The target is a cupin from Alphaproteobacteria.

Target sequence: MSNLVTFSHDVNTLPEPTSRQPVAPELISGAAPNFRSWIQDLSFEGKVRSGIWEATPGLTQCLKPKTYEYCLLLEGAVEITEEGVGSTIYRKGDCFALKPGFTGTWKTLETLKKFYVAVTLD

Starting minibinder sequence: EPFTPSEQRFLEALQNDPAREYLRSLAREKRAGVPFPDDDLASLLDFYELLMEKVRRRRRRRQ

Predicted complex (target, then binder):
Amino acid sequence: MSNLVTFSHDVNTLPEPTSRQPVAPELISGAAPNFRSWIQDLSFEGKVRSGIWEATPGLTQCLKPKTYEYCLLLEGAVEITEEGVGSTIYRKGDCFALKPGFTGTWKTLETLKKFYVAVTLD
Amino acid sequence: EPFTPSEQRFLEALQNDPAREYLRSLAREKRAGVPFPDDDLASLLDFYELLMEKVRRRRRRRQ
Repeated sequence: MSNLVTFSHDVNTLPEPTSRQPVAPELISGAAPNFRSWIQDLSFEGKVRSGIWEATPGLTQCLKPKTYEYCLLLEGAVEITEEGVGSTIYRKGDCFALKPGFTGTWKTLETLKKFYVAVTLD
Repeated sequence: EPFTPSEQRFLEALQNDPAREYLRSLAREKRAGVPFPDDDLASLLDFYELLMEKVRRRRRRRQ
């Protein structure tokens, strides 16, 4: 058994993802995007999760009450709006973190893929 | 303590039966141990549960 995990940024080398389209209340307005998720590692009984997530254009709520999530944007573009603060556009090569308590919106501008590491508290 | 814009948007969506039933179904699946397809859906449910706690607290304070 190995405790070294190799991640792939190429989804064509990964098993079939889970797919879904958000609905209200997650979907805010407009046509629903398509979300695909490739979980590549689970640690600490699932409290730490990492993998690739893909989204097509759309506008959804971004609500992380208990989760810290580091994101590296591999492709595409997103506009993230933090409630009461403002908006930032991230593109391929950018990285950012959503900290526990984050509330705002996620607007996928161009079909994107991100590598993420998420940690859920208590 | 007033509701934030995100909380208000969520509450407004919950005035419709389909949204309420969807979240109740997710809560049942979580209790049954059904894994969610991604983290965003799990976080959505976490937010919903915290929001419902806030609603109950506000109702108790008015009584």

Every structure and every effect on binding described here comes from computation, not from measurement.

## Step 1

Problem: How does the binder fare with valine in place of Asp39, glutamine in place of Asp40 and histidine in place of Asp46?

Solution: The modelled interface deteriorates, so the starting design remains the incumbent. Val39 touches target Tyr116 but gives up a salt bridge to target Arg49. Gln40 meets target Trp53 and trades a salt bridge with target Lys64 for a hydrogen bond, while His46 adds contact with target Pro65. The lost charge pairs may outweigh the new packing.

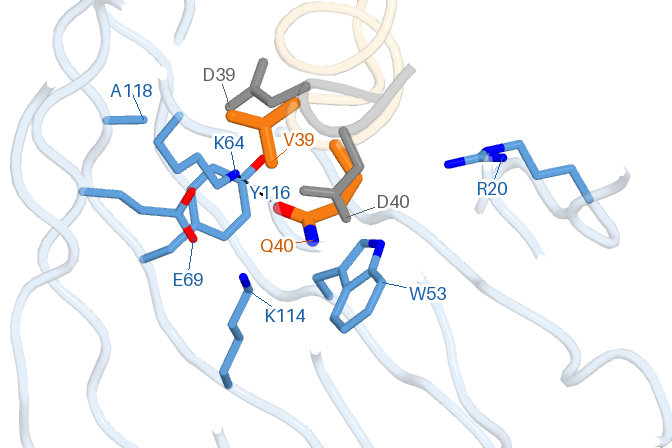
Binder Val39 and Gln40 (orange) replace aspartates (gray), with target residues including Lys64 and Tyr116 in blue. In every panel, a dashed line is a polar contact in that particular model; the text goes by what most predictions agree on, which may be fewer bonds.

## Step 2

Problem: What follows from glutamate in place of both Pro5 and Pro37?

Solution: The pair is predicted to be harmless, though the incumbent stays. Glu5 still contacts target Glu83, adding a backbone hydrogen bond but bringing like charges together. Glu37 remains against target Thr18 without the former backbone hydrogen bond.

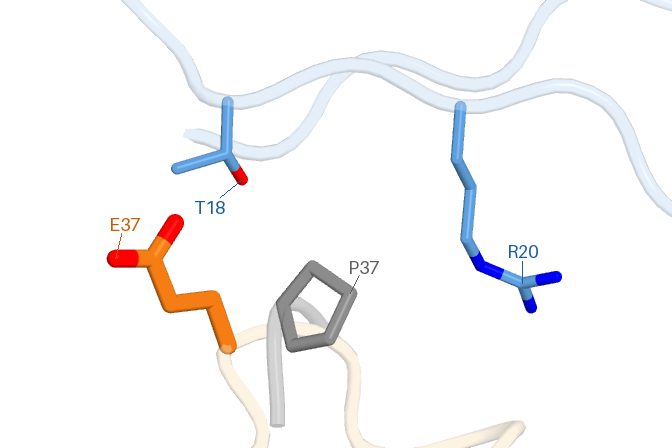
Glutamate in place of binder Pro37, with target Thr18 and Arg20.

## Step 3

Problem: What is the effect of histidine in place of Thr4 and tyrosine in place of Ser6?

Solution: This is a poorer predicted binder. The pose shifts, and Ser6's hydrogen bonds to target Glu83 disappear. Tyr6 instead reaches the target's Thr6 backbone, Leu14 and Gln40, while His4 rests on target Pro15.

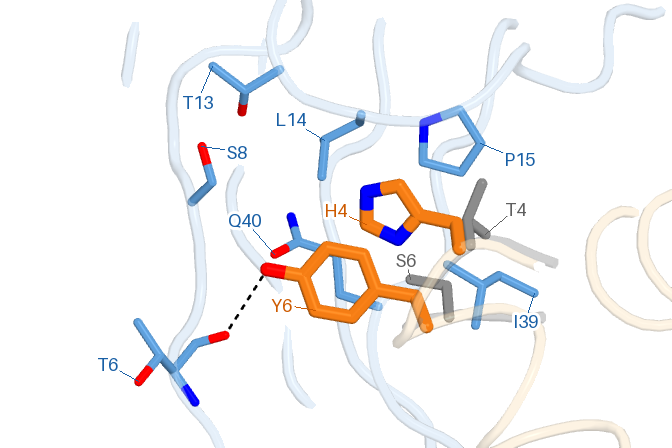
New binder His4 and Tyr6 with target Thr6, Leu14, Pro15 and Gln40, the old binder overlaid on the new pose.

## Step 4

Problem: How do glutamate in place of Pro5 and threonine in place of Pro37 perform?

Solution: The variant badly underperforms in silico. The prolines touched target Glu83 and Thr18, but the variant cannot be placed reliably. Since Glu5 is tolerated in step 2, suspicion falls on Thr37 or the combination.

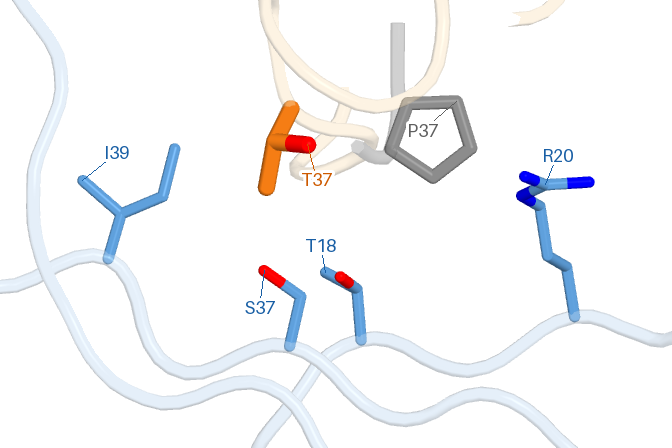
Threonine in place of binder Pro37, with target Thr18 and Ile39.

## Step 5

Problem: What happens with valine in place of both Ser43 and Phe47 in the third helix?

Solution: The modelled interaction gets much weaker, leaving no trustworthy arrangement. Phe47 covered target Leu63 and Pro65, which Ser43 only grazed. Valine lacks the ring's reach and is less suited to helices, and either could matter.

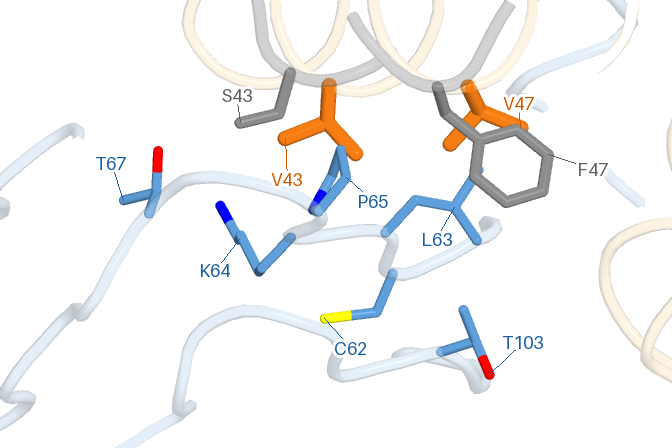
New binder Val43 and Val47, overlaid on the earlier pose, with target Leu63 and Pro65.

## Step 6

Problem: Does tyrosine in place of both Ser6 and Pro37 change the prediction?

Solution: Predicted binding is about level, and the incumbent stands. Tyr6 exchanges hydrogen bonds to target Glu83 for bonds to target Gln61 and the Gly104 backbone, and binder Arg9 now pairs with Glu83. Tyr37 loses contact with target Thr18, so gains and losses may cancel.

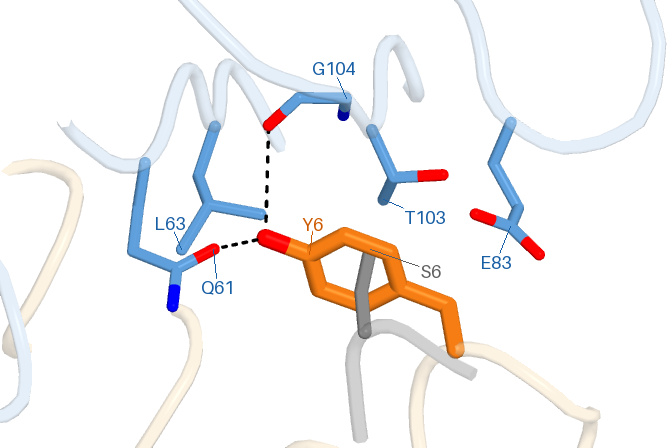
Tyrosine in place of binder Ser6, with target Gln61, Glu83 and Gly104.

## Step 7

Problem: What comes of arginine in place of Ser6 and phenylalanine in place of Ser43?

Solution: The pair is predicted to be very harmful. Ser6 bonded to target Glu83, and Ser43 lay close to target Lys64 and Thr67. Crowding is plausible, but there is no dependable structure to confirm it.

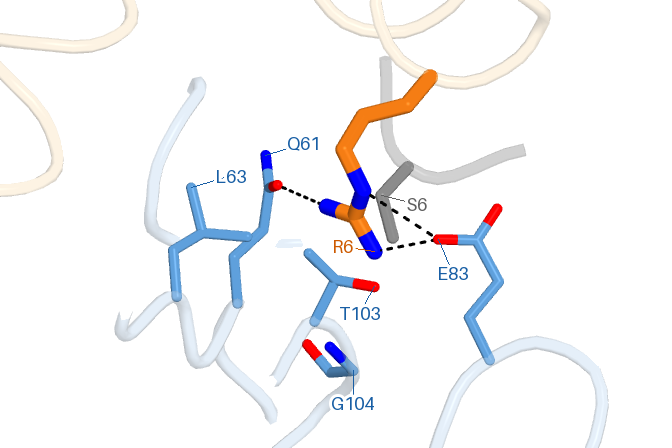
Arginine in place of binder Ser6, with target Gln61 and Glu83.

## Step 8

Problem: How does the design respond to histidine in place of Ser6, glutamine in place of Pro37 and tryptophan in place of Asp46?

Solution: It is a far poorer predicted binder. The original residues met target Glu83, Thr18 and Lys66, respectively. With the new placement uncertain, contacts cannot explain the loss.

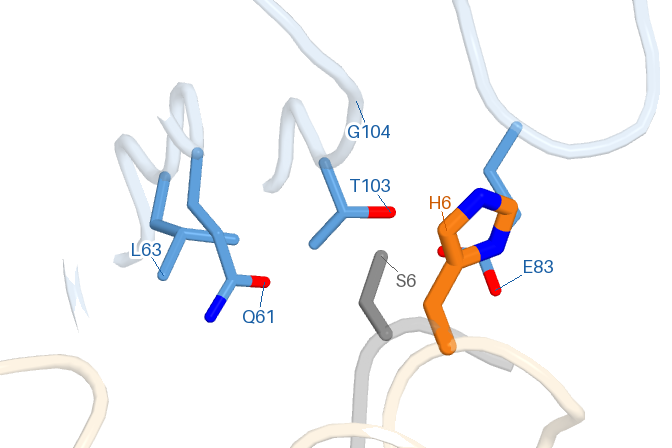
Histidine in place of binder Ser6, overlaid on the earlier pose, with target Glu83 and Thr103.

## Step 9

Problem: What results from histidine in place of Thr4, glutamate in place of Arg9 and isoleucine in place of Asp40?

Solution: The modelled interface deteriorates sharply, and no credible complex emerges. Thr4 hardly engaged the target, but Arg9 bonded to target Gln61 and Asp40 paired with target Lys64. Reversing one charge and removing the other may disrupt both sites.

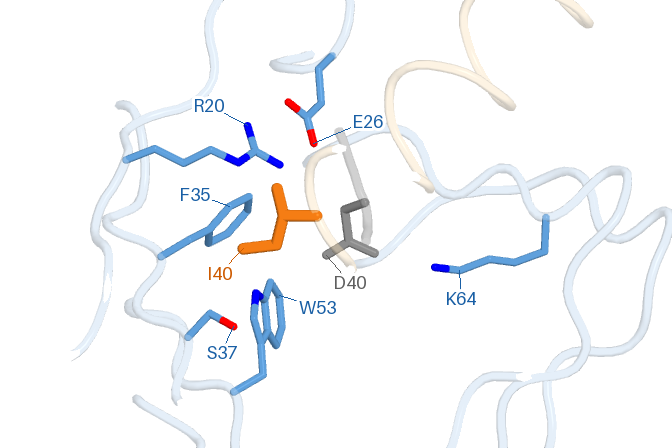
Isoleucine in place of binder Asp40, with target Trp53 and Lys64.

## Step 10

Problem: How do valine in place of Leu23, tyrosine in place of Asp38 and histidine in place of Leu44 fare?

Solution: Together they underperform in silico. Val23 keeps contact with target Pro25, and His44 gains a bond to the target's Gln61 backbone. Tyr38, however, leaves target Arg20 for target Arg49. The salt bridges of binder Asp38 and Asp39 vanish, a likely cost.

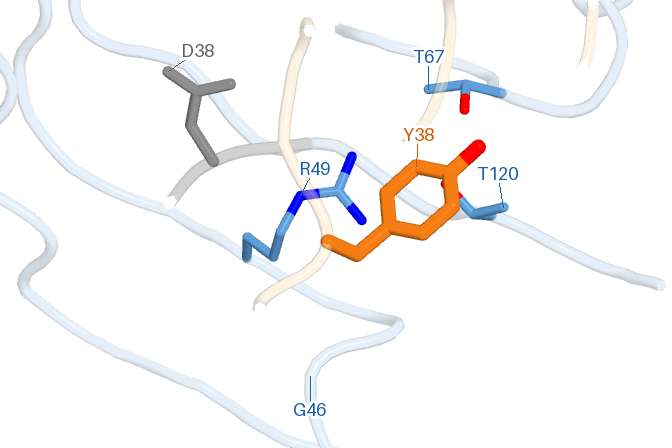
Tyrosine in place of binder Asp38 with target Arg49 and Thr120, the old binder overlaid on the new pose.

## Step 11

Problem: What is the effect of leucine in place of Pro35, tyrosine in place of Asp39 and asparagine in place of Asp40?

Solution: The modelled interface improves, and this variant becomes the incumbent. Tyr39 gives up a salt bridge but lies against target Arg49, Tyr116 and Ala118 and hydrogen-bonds to target Glu69. Neutral Asn40 still bonds to target Lys64 without putting negative charge near Glu69. Leu35, unlike the proline, touches Arg49, which also gains a backbone hydrogen bond with binder Phe36. Broader packing and less repulsion probably help, though no single mutation can be credited.

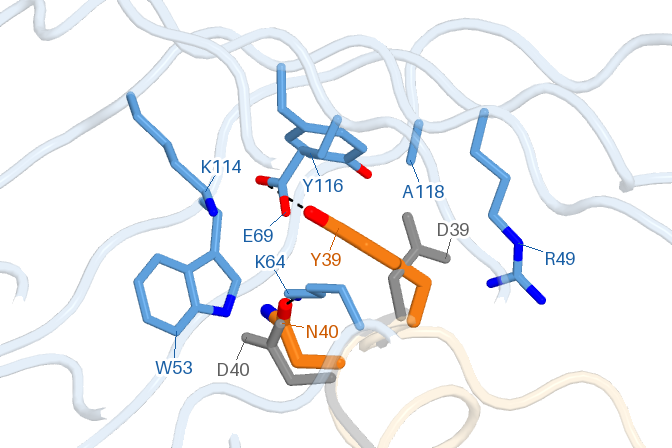
Binder Tyr39 and Asn40 in place of aspartates, with target Arg49, Lys64, Glu69 and Tyr116.

## Step 12

Problem: What happens with glutamine in place of Asp38 and asparagine in place of Tyr39?

Solution: The modelled interaction gets far weaker, and the pose becomes unreliable. The likely reason is the joint loss of the charge that paired with target Arg20 and the ring that lay against target Tyr116.

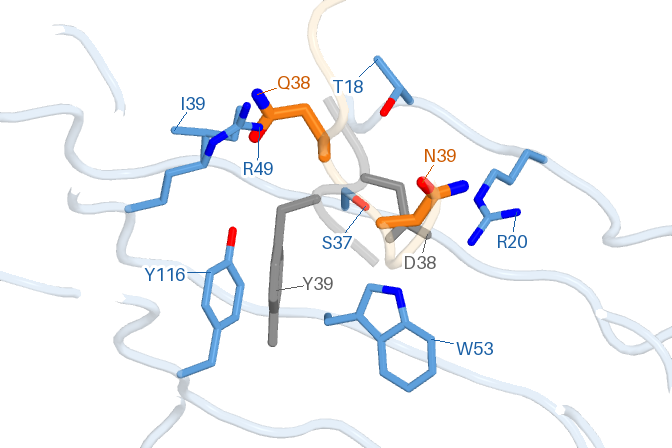
New binder Gln38 and Asn39, overlaid on the earlier pose, with target Arg20 and Tyr116.

## Step 13

Problem: How do tryptophan in place of Phe10 and tyrosine in place of Leu35 perform?

Solution: They are predicted to be harmful. Both keep their partners, while Trp10 adds a hydrogen bond to target Gln61 and Tyr35 reaches target Leu42. These contacts do not account for the decline.

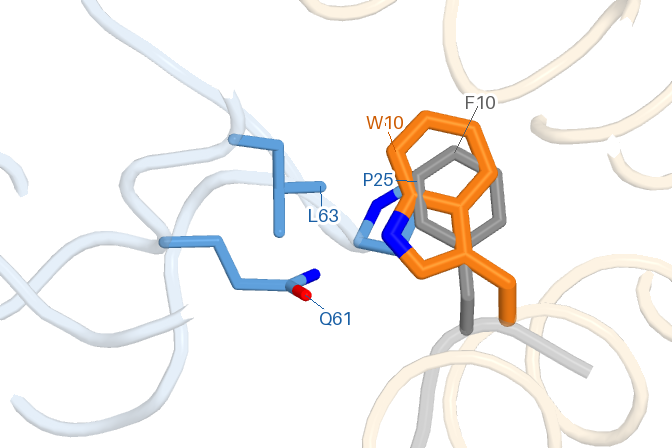
Tryptophan in place of binder Phe10, with target Pro25, Gln61 and Leu63.

## Step 14

Problem: What follows from asparagine in place of Ser6 and tryptophan in place of Phe36?

Solution: A much poorer predicted binder results, with no settled placement. Ser6 bonded to target Glu83, and Phe36 made a backbone bond with target Arg49. Larger side chains might disturb either geometry.

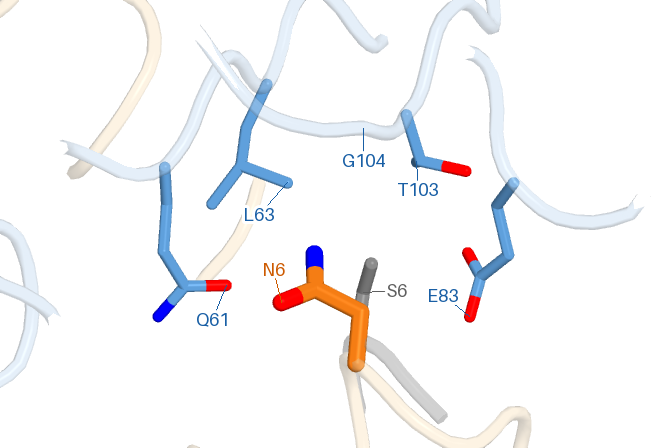
Asparagine in place of binder Ser6, overlaid on the earlier pose, with target Gln61 and Glu83.

## Step 15

Problem: What comes of arginine in place of Pro5, methionine in place of Leu35 and proline in place of Tyr39?

Solution: In silico, the variant underperforms severely, and its contacts cannot be trusted. Proline lacks the aromatic ring and hydroxyl with which Tyr39 engaged target Tyr116 and Glu69. That is a plausible cause, although the other mutations may contribute.

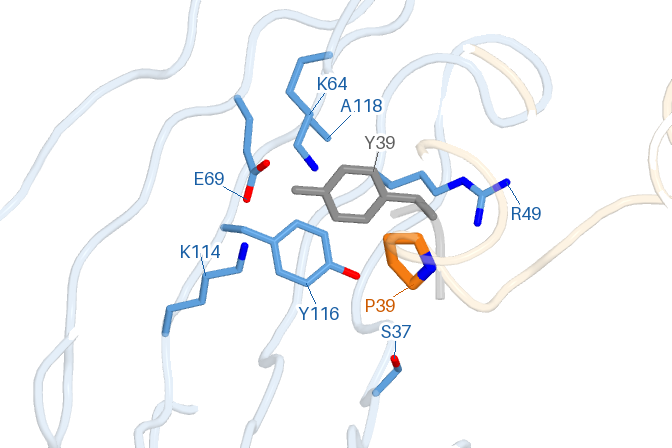
Proline in place of binder Tyr39, overlaid on the earlier pose, with target Glu69 and Tyr116.

## Step 16

Problem: How does the binder fare with histidine in place of Pro5, asparagine in place of Leu44 and tryptophan in place of Phe47?

Solution: The modelled interaction weakens. His5 and Asn44 replace packing against target Glu83 and Glu26 with hydrogen bonds, while Trp47 retains target Leu63 and Pro65. Polar bonds compete with water and may not repay the lost packing.

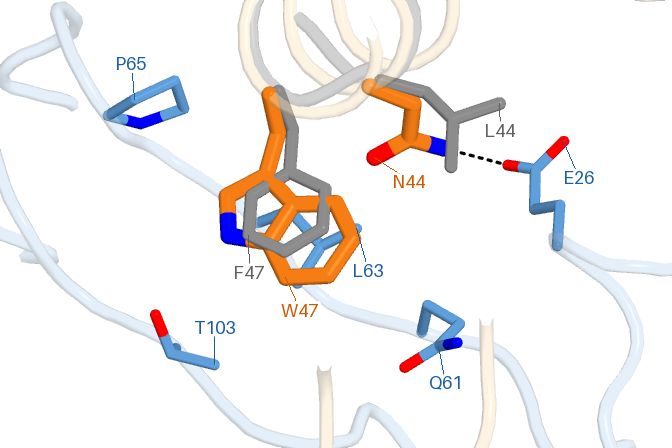
New binder Asn44 and Trp47, with target Glu26, Leu63 and Pro65.

## Step 17

Problem: What results from methionine in place of Leu23 and aspartate in place of Ala42?

Solution: The variant outperforms the incumbent in silico and replaces it. Where alanine had no steady contact, Asp42 forms a salt bridge with target Arg49, plausibly restoring the pairing given up in step 11. Met23 stays on target Pro25. Binder Ala19 gains target Ala24, and binder Ser43 moves its hydrogen bond from the target's Leu63 backbone to Thr67. Either mutation could contribute.

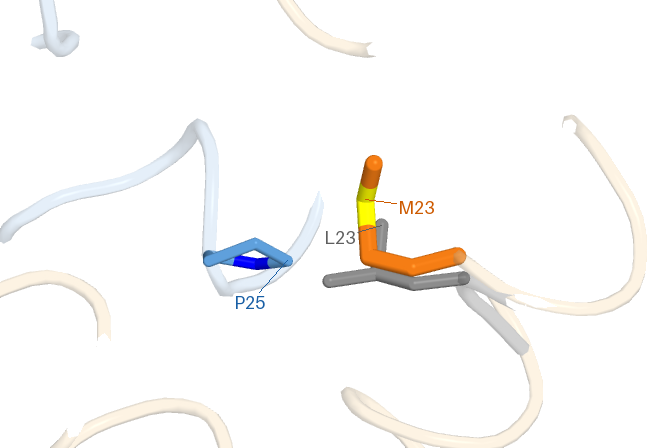
Methionine in place of binder Leu23, with target Pro25.

## Step 18

Problem: Do glutamate in place of Pro5 and methionine in place of Phe10 change the prediction?

Solution: The modelled interface holds roughly steady, so the incumbent is kept. Met10 retains target Pro25 but loses target Leu63, and Glu5 again combines a backbone bond with like charge at target Glu83. New packing of binder Ser6 and Phe47 against target Thr103 may compensate.

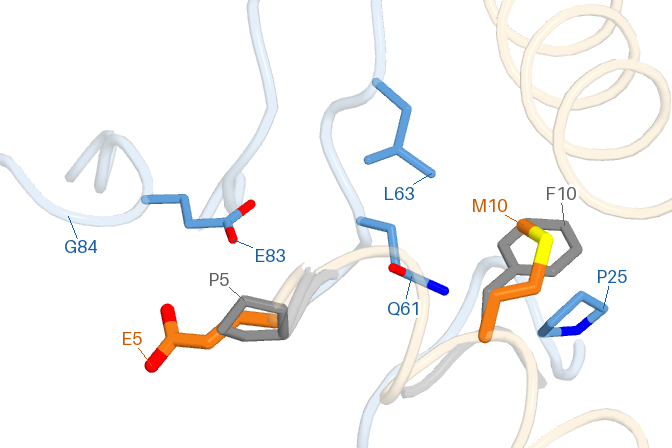
New binder Glu5 and Met10, with target Pro25, Leu63 and Glu83.

## What the target wants

The best design carries the mutations of steps 11 and 17 and is a far better predicted binder than the start, with a confidently modelled interface.

Final sequence: EPFTPSEQRFLEALQNDPAREYMRSLAREKRAGVLFPDYNLDSLLDFYELLMEKVRRRRRRRQ

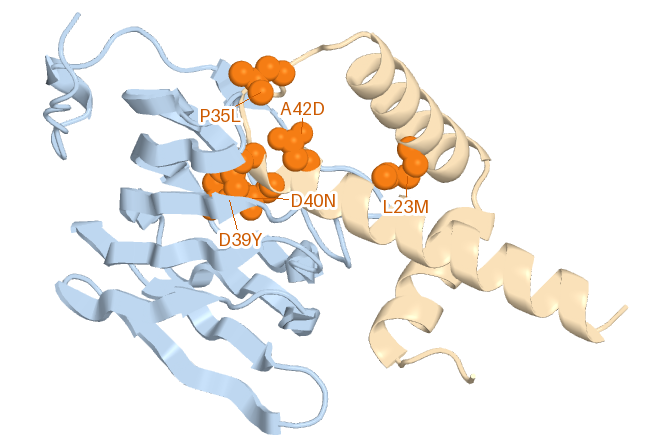
The final complex, with the target pale blue, the binder pale orange and mutated side chains as orange spheres.

The predictions favor an interface centred on the binder's third helix and the loop before it. There they favor tyrosine at 39, packing against target Tyr116 and Ala118 and bonding to target Glu69 and Lys114, alongside a neutral amide at 40 for target Lys64. Aspartates at 38 and 42 match target Arg20 and Arg49, and leucine at 35 covers target Leu42 and Arg49. Because mutations came in groups, their individual contributions are inferred.

Elsewhere, the favored design keeps nonpolar side chains at 10, 23 and 47 over the target's Pro25, Leu63 and Pro65, with small hydrogen-bonding serines at 6 and 43 for target Glu83 and Thr67.

The predictions argue against removing the binder's charge at 38, shrinking Tyr39 or putting hydrophobic bulk at 43. Replacing binder Ser6 looks risky, though tyrosine is tolerated in one combination. Size alone is no guide: every variant that introduces tryptophan is a poorer predicted binder, even when it gains contacts.